Q: The target is a DUF3892 domain-containing protein from Vagococcus: MEEQITHIRKRQVSNHSTESIYEVLLDSGDTLSVPTLLDYLSWGFCYYFIDASNRPVQIEACHPIYKDSFIQSKNVNTIQDHLLLLPSF

The starting antibody Fv, numbered sequentially along its heavy (H:) and light (L:) chains, is: VH: QVQLQESGPGLVAPSQSLSITCTVSGFSLTDYQVNWVRQPPGKGLEWLGMIHNSGSASYNSALKSRLSISKDNSKSQVFLKMNSLHTDDTARYYCARFPSGGKAYWGQGTTLTVSS VL: DIVLTQSPASLSASVGETVTITCRASGNIDGFLAWYQQKQGKSPQLLVYYANKLADGVPSRFSGSGSGTQYSLKINSLQPEDFGSYYCQHFDPDSQTFGGGTKLEIK

The two are predicted to dock like this:
Amino acid sequence: MEEQITHIRKRQVSNHSTESIYEVLLDSGDTLSVPTLLDYLSWGFCYYFIDASNRPVQIEACHPIYKDSFIQSKNVNTIQDHLLLLPSF
Amino acid sequence: QVQLQESGPGLVAPSQSLSITCTVSGFSLTDYQVNWVRQPPGKGLEWLGMIHNSGSASYNSALKSRLSISKDNSKSQVFLKMNSLHTDDTARYYCARFPSGGKAYWGQGTTLTVSS
Amino acid sequence: DIVLTQSPASLSASVGETVTITCRASGNIDGFLAWYQQKQGKSPQLLVYYANKLADGVPSRFSGSGSGTQYSLKINSLQPEDFGSYYCQHFDPDSQTFGGGTKLEIK
Repeated sequence: MEEQITHIRKRQVSNHSTESIYEVLLDSGDTLSVPTLLDYLSWGFCYYFIDASNRPVQIEACHPIYKDSFIQSKNVNTIQDHLLLLPSF
Repeated sequence: QVQLQESGPGLVAPSQSLSITCTVSGFSLTDYQVNWVRQPPGKGLEWLGMIHNSGSASYNSALKSRLSISKDNSKSQVFLKMNSLHTDDTARYYCARFPSGGKAYWGQGTTLTVSS
Repeated sequence: DIVLTQSPASLSASVGETVTITCRASGNIDGFLAWYQQKQGKSPQLLVYYANKLADGVPSRFSGSGSGTQYSLKINSLQPEDFGSYYCQHFDPDSQTFGGGTKLEIK
């Protein structure tokens, strides 16, 4: 099962990273909190977004040892995660 | 220390309505969904429905016409209402938070007896 | 709607034995299946999620397996604390169902 994230909500924080994302909007019209999304990822559900190059990019959970878990683009190897470029809602 | 606790009327007459409250602590209802599950005496578990973090609800299709699930985020409370009770609705009623990674959190349940 | 059929409905076994409980789905559920243990008078406790991942704190003598429509819970070297009821559960974000349960009694 795969669902598309179309919009994000971010907390106002000093660094603009995917750690600041707290809620997402799906193309179905449903909203999910990031804590819920992390639980669904752990149970095997898949999520993706369409990047600026019109390519699907899968979402993964990140579980740092001493910080809250967050979502990010799968296999991010750039300084900027394109997930942050999604529109706000 | 995630906790869920159910409270309800204990005994109701047939044809009346049930109202059960689930009070949660250790998490925000804006972050997680809550499920309702019941278990008749000596029988298995039956999922009743859930309320999403967004406030929308999903229901067991067989019971949907009689069920209503709502919440008050500021009071950390989830509400189950069931109309037109039958003696078959006698059960232990649980609220629970799942999925939650490698955990699932259940209340201790509250017993409802439907009897004249 | 998905229907889950558990077998056997009840089972007796001795301490130290290995038992297997099965859950068959009426359609493909892609591994979206959990196993719960429920001891008499207690709330259900998660054992396995996503077909084969052990829940936190669950002993390694428990294991889940399966794919498609056929799933199993295996308990190696049965202990006295393992008796009780076992339920499989299919999770879909908008719809969920439980199997009918398996009662495990220790001889």

A: All structures and binding effects here are computed estimates that experiments would have to confirm.

Q: How does H:Y32E+L:A34W compare with the starting design?

A: It is predicted to underperform badly. H:Tyr32 in CDR-H1 rests on the target's Pro35, and L:Ala34 in CDR-L1 on the target's Trp43. With a charge replacing the ring and a bulky indole replacing the methyl, no reliable pose emerges. Either edit could be responsible, and both are dropped.

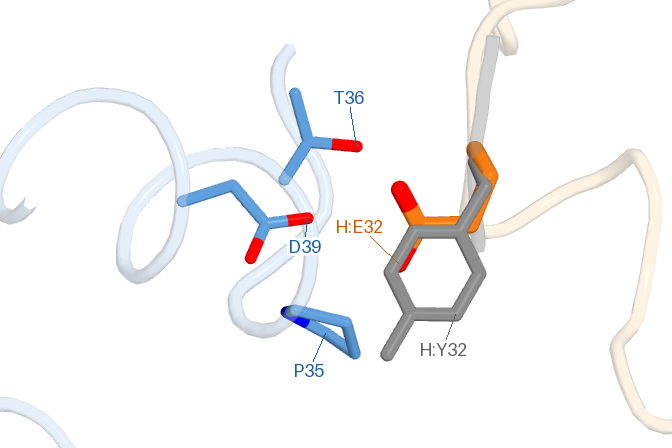
H:Y32E laid onto the starting pose near Pro35, Thr36 and Asp39, with the old side chain gray, the new one orange and target residues blue. Each close-up shows one of several predicted models, with close polar atoms joined by dashes; the text goes by what most predictions agree on, which may be fewer bonds.

Q: Is H:Y32D+L:F91Y an improvement?

A: No, it is predicted to be a large step backward, again without a dependable pose. Aspartate is a poor substitute for a ring against Pro35, while tyrosine adds a hydroxyl where L:Phe91 of CDR-L3 meets the target's Tyr40, Trp43 and Phe45. Their effects cannot be separated.

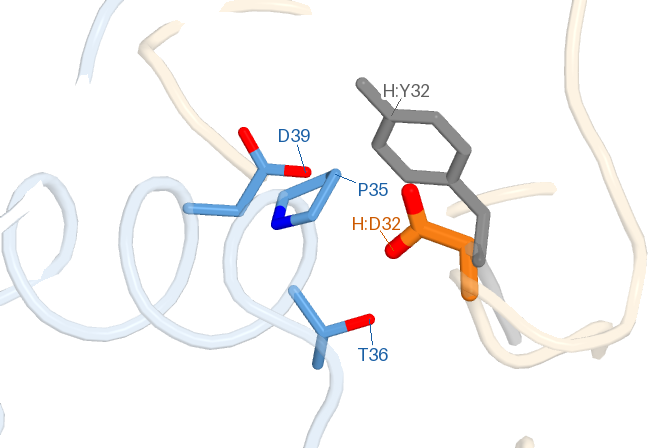
H:Y32D laid onto the starting pose near Pro35, Thr36 and Asp39.

Q: L:F32R would impair recognition of the target. True?

A: Not true; recognition is predicted to improve. L:Phe32 in CDR-L1 lies against the target's Trp43, Gly44 and Phe45. Arginine keeps the Phe45 packing and hydrogen-bonds to the Gly44 backbone. Its flexible, positive side chain may suit this spot where a helix ends. H:Gly101 loses a bond to Trp43, but L:Asp94 also no longer sits near the like-charged target Asp30. This design becomes the incumbent.

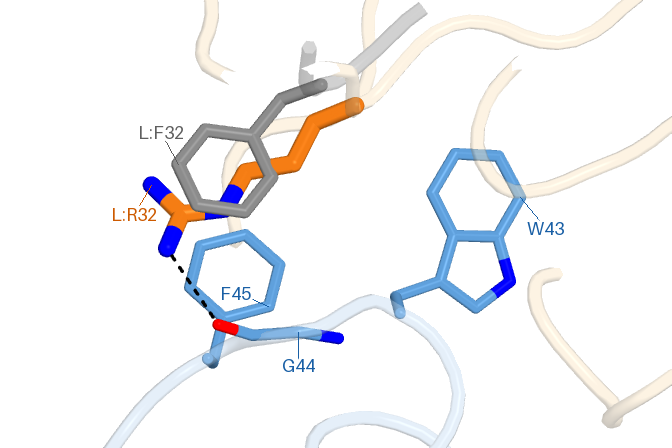
L:F32R beside Trp43, Gly44 and Phe45.

Q: H:N53D+L:R32Y: keep or toss?

A: Toss; modelled binding worsens sharply. H:Asn53 in CDR-H2 only grazes the target, whereas aspartate hydrogen-bonds to Ser33 and Thr36. L:Tyr32 retains the Gly44 backbone bond and packs against Trp43, Gly44 and Phe45. These contacts do not explain the decline.

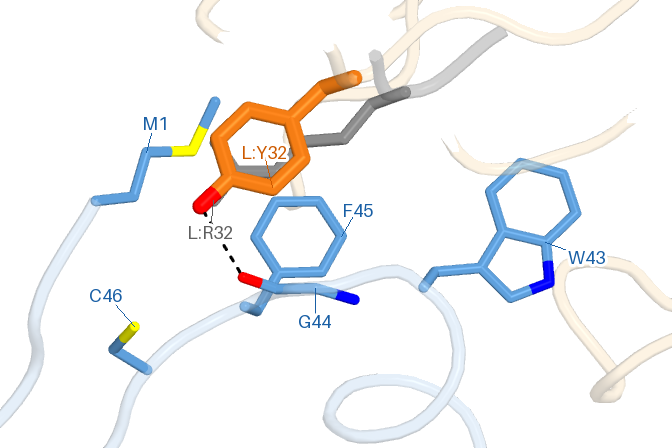
L:R32Y beside Trp43, Gly44 and Phe45.

Q: Is binding diminished with H:S100Q+L:L33D?

A: Yes, it is predicted to be greatly diminished. Glutamine in CDR-H3 packs against the target's Asp39, which serine only brushes, but H:Pro99 loses Tyr40 and H:Gly101 its bond to Asp39. L:33 hardly reaches Trp43 either way. That leucine usually points into the antibody core, so a charge there may unsettle CDR-L1.

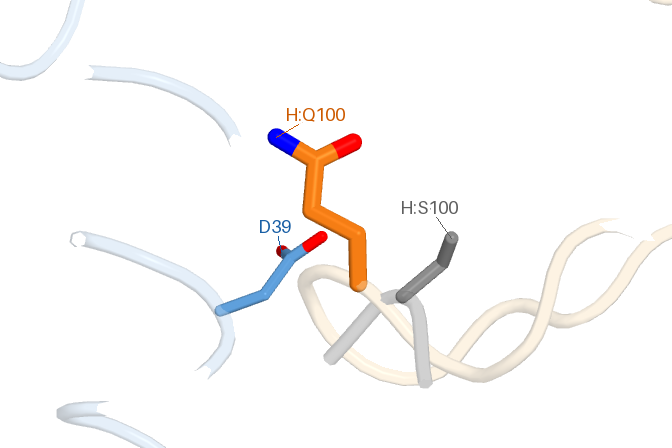
H:S100Q beside Asp39.

Q: How does L:P93S compare with the incumbent?

A: It probably underperforms by a wide margin. L:Pro93 in CDR-L3 sits against the target's Tyr40 and Phe45, while serine reaches only Tyr40. L:Phe91's packing and H:Gln33's hydrogen bond with Tyr40 also disappear. Proline likely supplies both a nonpolar surface and a stiff loop.

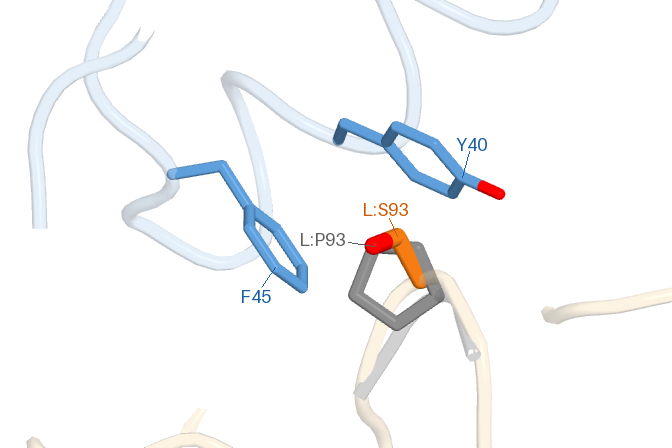
L:P93S beside Tyr40 and Phe45.

Q: Does L:D92K improve on the incumbent?

A: No, it is predicted to be on par. Aspartate and lysine at this CDR-L3 position both just skim the target's Phe45, so the charge seems unimportant. The incumbent stays.

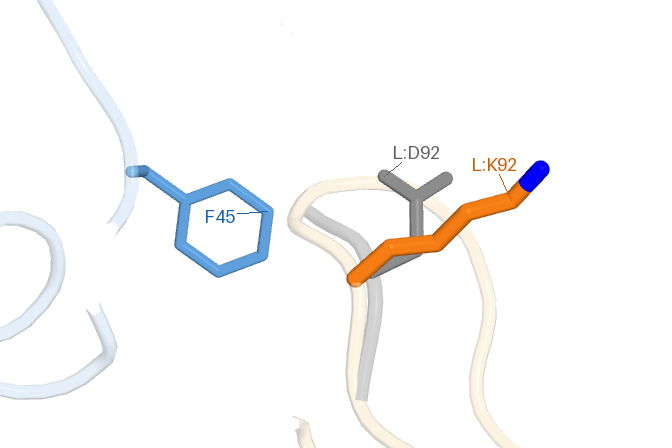
L:D92K near Phe45.

Q: Would it be true to say that L:Y49D impairs recognition?

A: True, the prediction is severe impairment. L:Tyr49 is a framework residue, yet it packs against the target's Trp43. Aspartate yields no convincing pose, plausibly because a short, charged side chain cannot cover an indole ring.

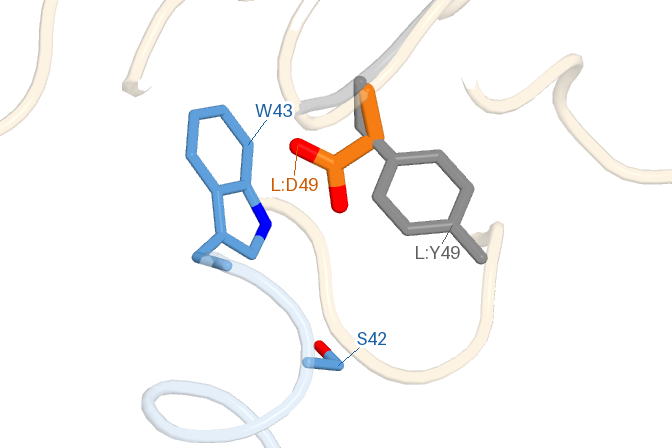
L:Y49D laid onto the incumbent's pose near Ser42 and Trp43.

Q: Keep or toss H:T30N?

A: Either, as predicted binding is essentially unaffected. Both polar side chains sit at the fringe of CDR-H1, scarcely meeting the target's Ser33. Threonine stays.

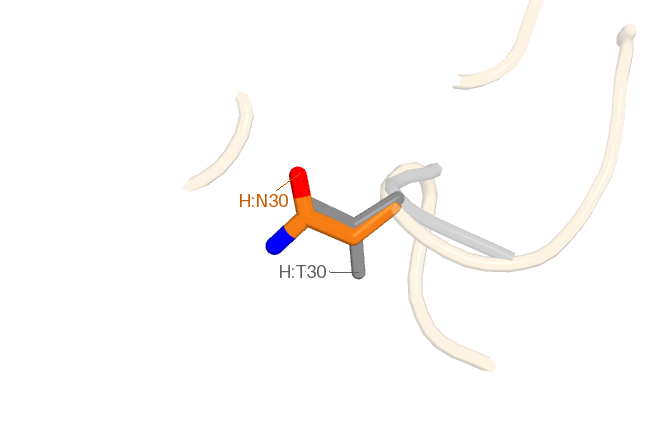
H:T30N, with no target residue close enough to draw.

Q: Does H:D31L+L:Y50F diminish binding?

A: Yes, markedly so in the model. Leucine in CDR-H1 preserves H:Asp31's backbone bonds to the target's Ser33 and Thr36 and its Pro35 packing. Removing the L:Tyr50 hydroxyl in CDR-L2 keeps Trp43 contact but loses Gly44. Elsewhere, new bonds form to Asp39 and Trp43, while H:Gly101 loses Asp39 and both H:Gln33 and H:Pro99 stop packing on Tyr40. Neither edit can be singled out.

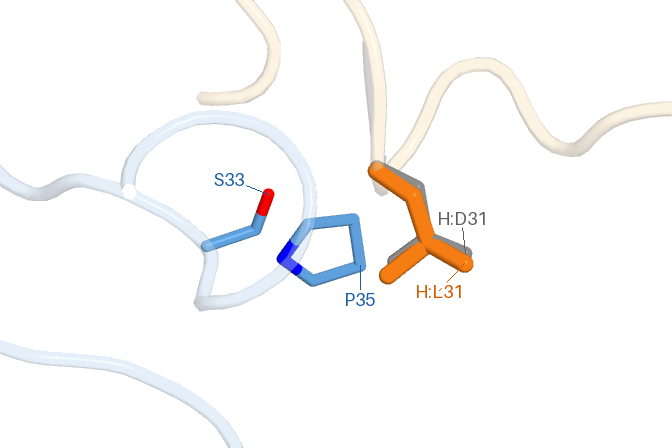
H:D31L beside Ser33 and Pro35.

Q: How does H:S100A+H:G101A measure up?

A: It probably matches the incumbent. H:100 remains a glancing contact, and alanine at H:101 keeps glycine's backbone bond to the target's Asp39, which needs no particular side chain. H:Gln33 loses Tyr40 at no evident cost. The incumbent is unchanged.

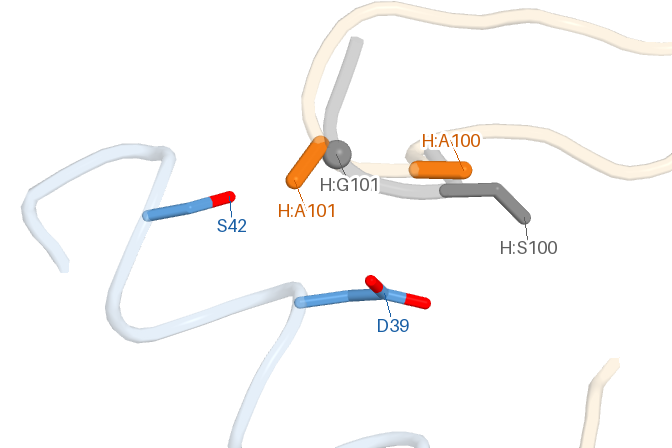
H:S100A+H:G101A near Asp39 and Ser42.

Q: Is H:H52N an improvement?

A: No, it comes out about level in the prediction. H:His52 in CDR-H2 barely reaches the target's Tyr40, and asparagine makes no lasting contact, so there seems little to lose. H:Gly101's bond to Asp39 also goes. Histidine stays.

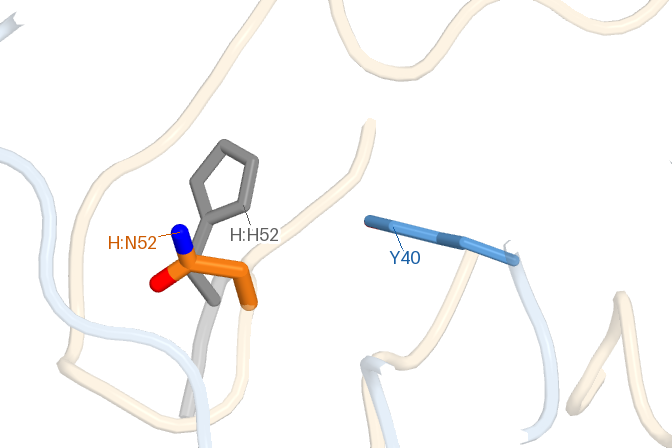
H:H52N near Tyr40.

Q: L:Y49V+L:D92Y would impair recognition. True?

A: True, it is expected to suffer greatly. Valine loses L:Tyr49's contact with the target's Trp43, while L:92 still only skims Phe45. The pose shifts, and L:Ala34, H:Pro99 and H:Gly101 lose Trp43, Tyr40 and Asp39 respectively. Given the earlier single edits, L:49 is the likelier cause, suggesting it needs size as well as nonpolar character.

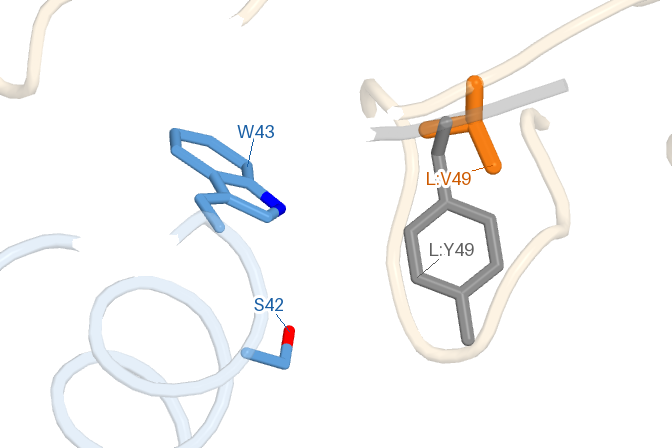
L:Y49V near Ser42 and Trp43.

Q: L:Y50D+L:F91M: keep or toss?

A: Toss; predicted binding worsens. Aspartate only grazes the target's Trp43 and Gly44, where L:Tyr50 packs. Methionine keeps Trp43 but gives up L:Phe91's contacts with Tyr40 and Phe45. New heavy-chain contacts with Thr36, Asp39 and Trp43 apparently cannot make up for losing two rings and H:Pro99's packing.

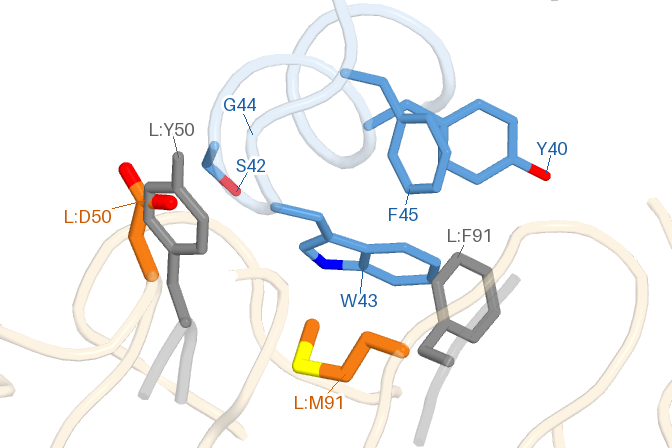
L:Y50D+L:F91M around Tyr40, Trp43, Gly44 and Phe45.

Q: Is binding diminished with H:H52Q+L:A34L?

A: No, it is predicted to be enhanced. Where histidine hardly touches, glutamine packs against the target's Leu32 and hydrogen-bonds to Tyr40, perhaps helped by more reach than asparagine. Neighboring H:Asn53 now engages Leu32 and Ser33. Leucine at L:34 keeps alanine's Trp43 contact with a larger nonpolar side chain. H:Gln33 and H:Pro99 lose some packing. The edits share the credit, and both enter the incumbent.

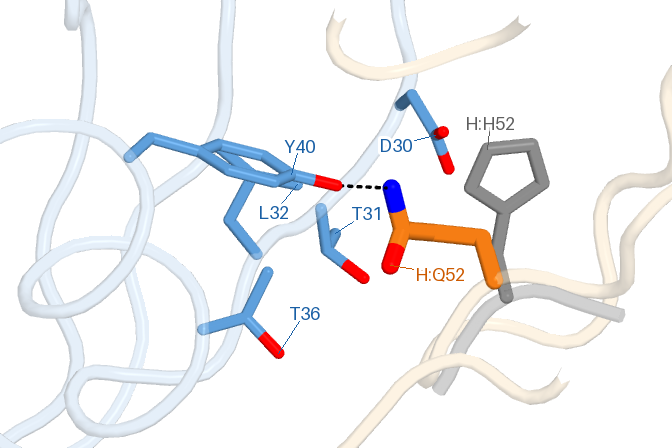
H:H52Q near Leu32, Thr36 and Tyr40.

Q: How does L:R32Y alone compare with this incumbent?

A: It probably underperforms badly. L:Arg32 now hydrogen-bonds to the target's Trp43 and Gly44 backbones while packing against Phe45. Tyrosine leaves no trustworthy pose, suggesting that a rigid, neutral ring cannot replace arginine's flexibility and multiple hydrogen-bond donors.

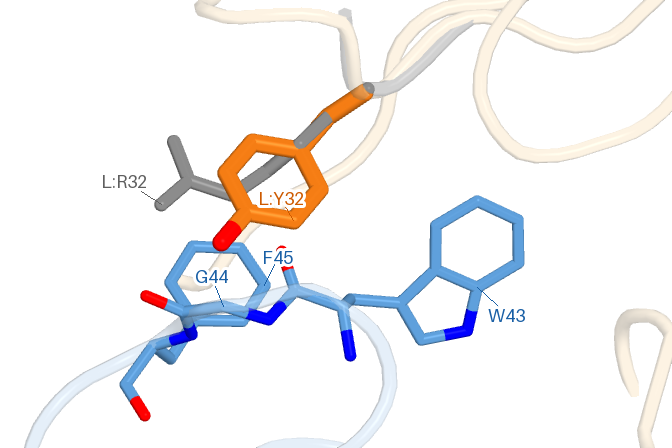
L:R32Y laid onto the incumbent's pose near Trp43, Gly44 and Phe45.

Q: Is L:Y50W+L:F91K an improvement?

A: No, the model makes it a major step backward, with no settled pose. L:Tyr50 packs against the target's Trp43 and bonds to its backbone, and L:Phe91 contacts Trp43 and Phe45. Tryptophan may be too bulky, or lysine too polar among those rings.

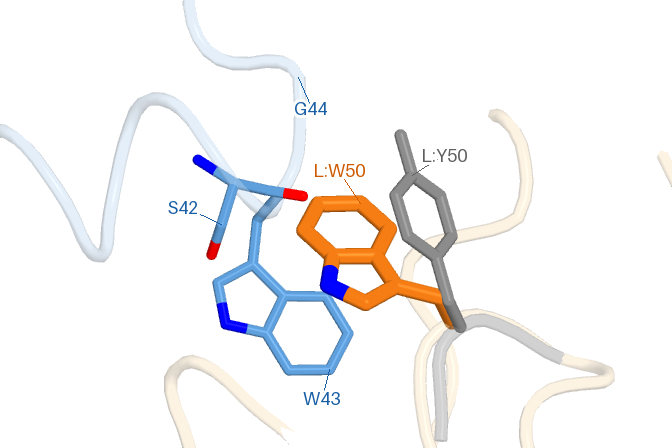
L:Y50W laid onto the incumbent's pose near Ser42, Trp43 and Gly44.

Q: True or false: L:R32F+L:L34A would impair recognition?

A: True, predicted recognition declines. Both edits restore starting residues. Phenylalanine packs against the target's Gly44 and Phe45 but cannot make arginine's hydrogen bonds, and alanine still touches Trp43. H:Gln33 and H:Pro99 regain packing, while CDR-H3 loses bonds to Asp39 and Trp43. This fits the earlier preference for arginine but leaves leucine's share unresolved.

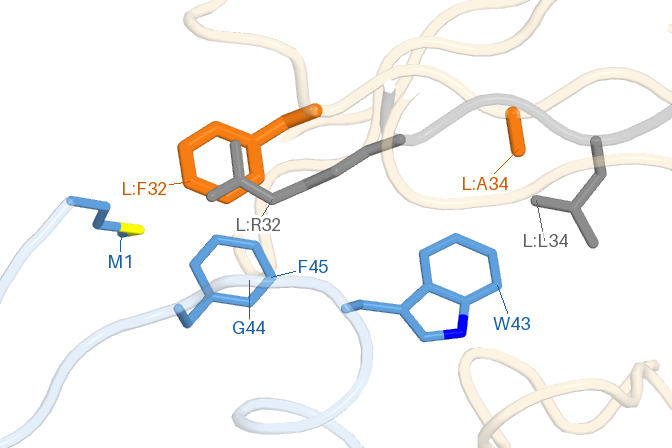
L:R32F+L:L34A near Trp43, Gly44 and Phe45.

Q: Which design is best overall?

A: The one carrying H:H52Q+L:F32R+L:A34L, which has a confidently modelled interface and is predicted to bind far better than the start: VH: QVQLQESGPGLVAPSQSLSITCTVSGFSLTDYQVNWVRQPPGKGLEWLGMIQNSGSASYNSALKSRLSISKDNSKSQVFLKMNSLHTDDTARYYCARFPSGGKAYWGQGTTLTVSS VL: DIVLTQSPASLSASVGETVTITCRASGNIDGRLLWYQQKQGKSPQLLVYYANKLADGVPSRFSGSGSGTQYSLKINSLQPEDFGSYYCQHFDPDSQTFGGGTKLEIK

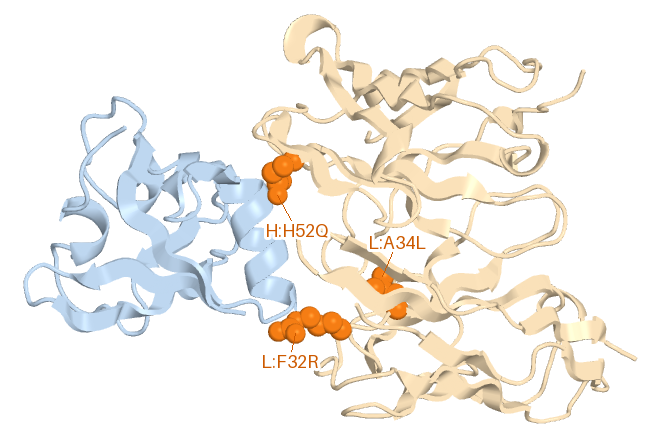
The final complex, with the target pale blue, the binder pale orange and the changed side chains as orange spheres.

Q: What does this target want from a binder?

A: The predictions favor enclosing its Tyr40, Trp43 and Phe45 with rings and nonpolar side chains: tyrosine at L:49 and L:50, phenylalanine at L:91 and proline at L:93. Arginine is preferred at L:32, where it bonds to the Trp43 and Gly44 backbones. Leucine at L:34 is favored together with glutamine at H:52, which spans the target's Leu32 and Tyr40. The heavy chain adds H:Tyr32 against Pro35 and hydrogen bonds from H:Asp31 and H:Asn53 to Ser33 and Thr36.

H:30 and L:92 tolerate the substitutions tried, and H:100 and H:101 accept alanine. The predictions argue against shrinking L:49, replacing L:Pro93 with serine or putting a ring at L:32. On evidence from paired edits only, they also discourage charges at H:32, L:33, L:50 and L:91, and tryptophan at L:34 or L:50.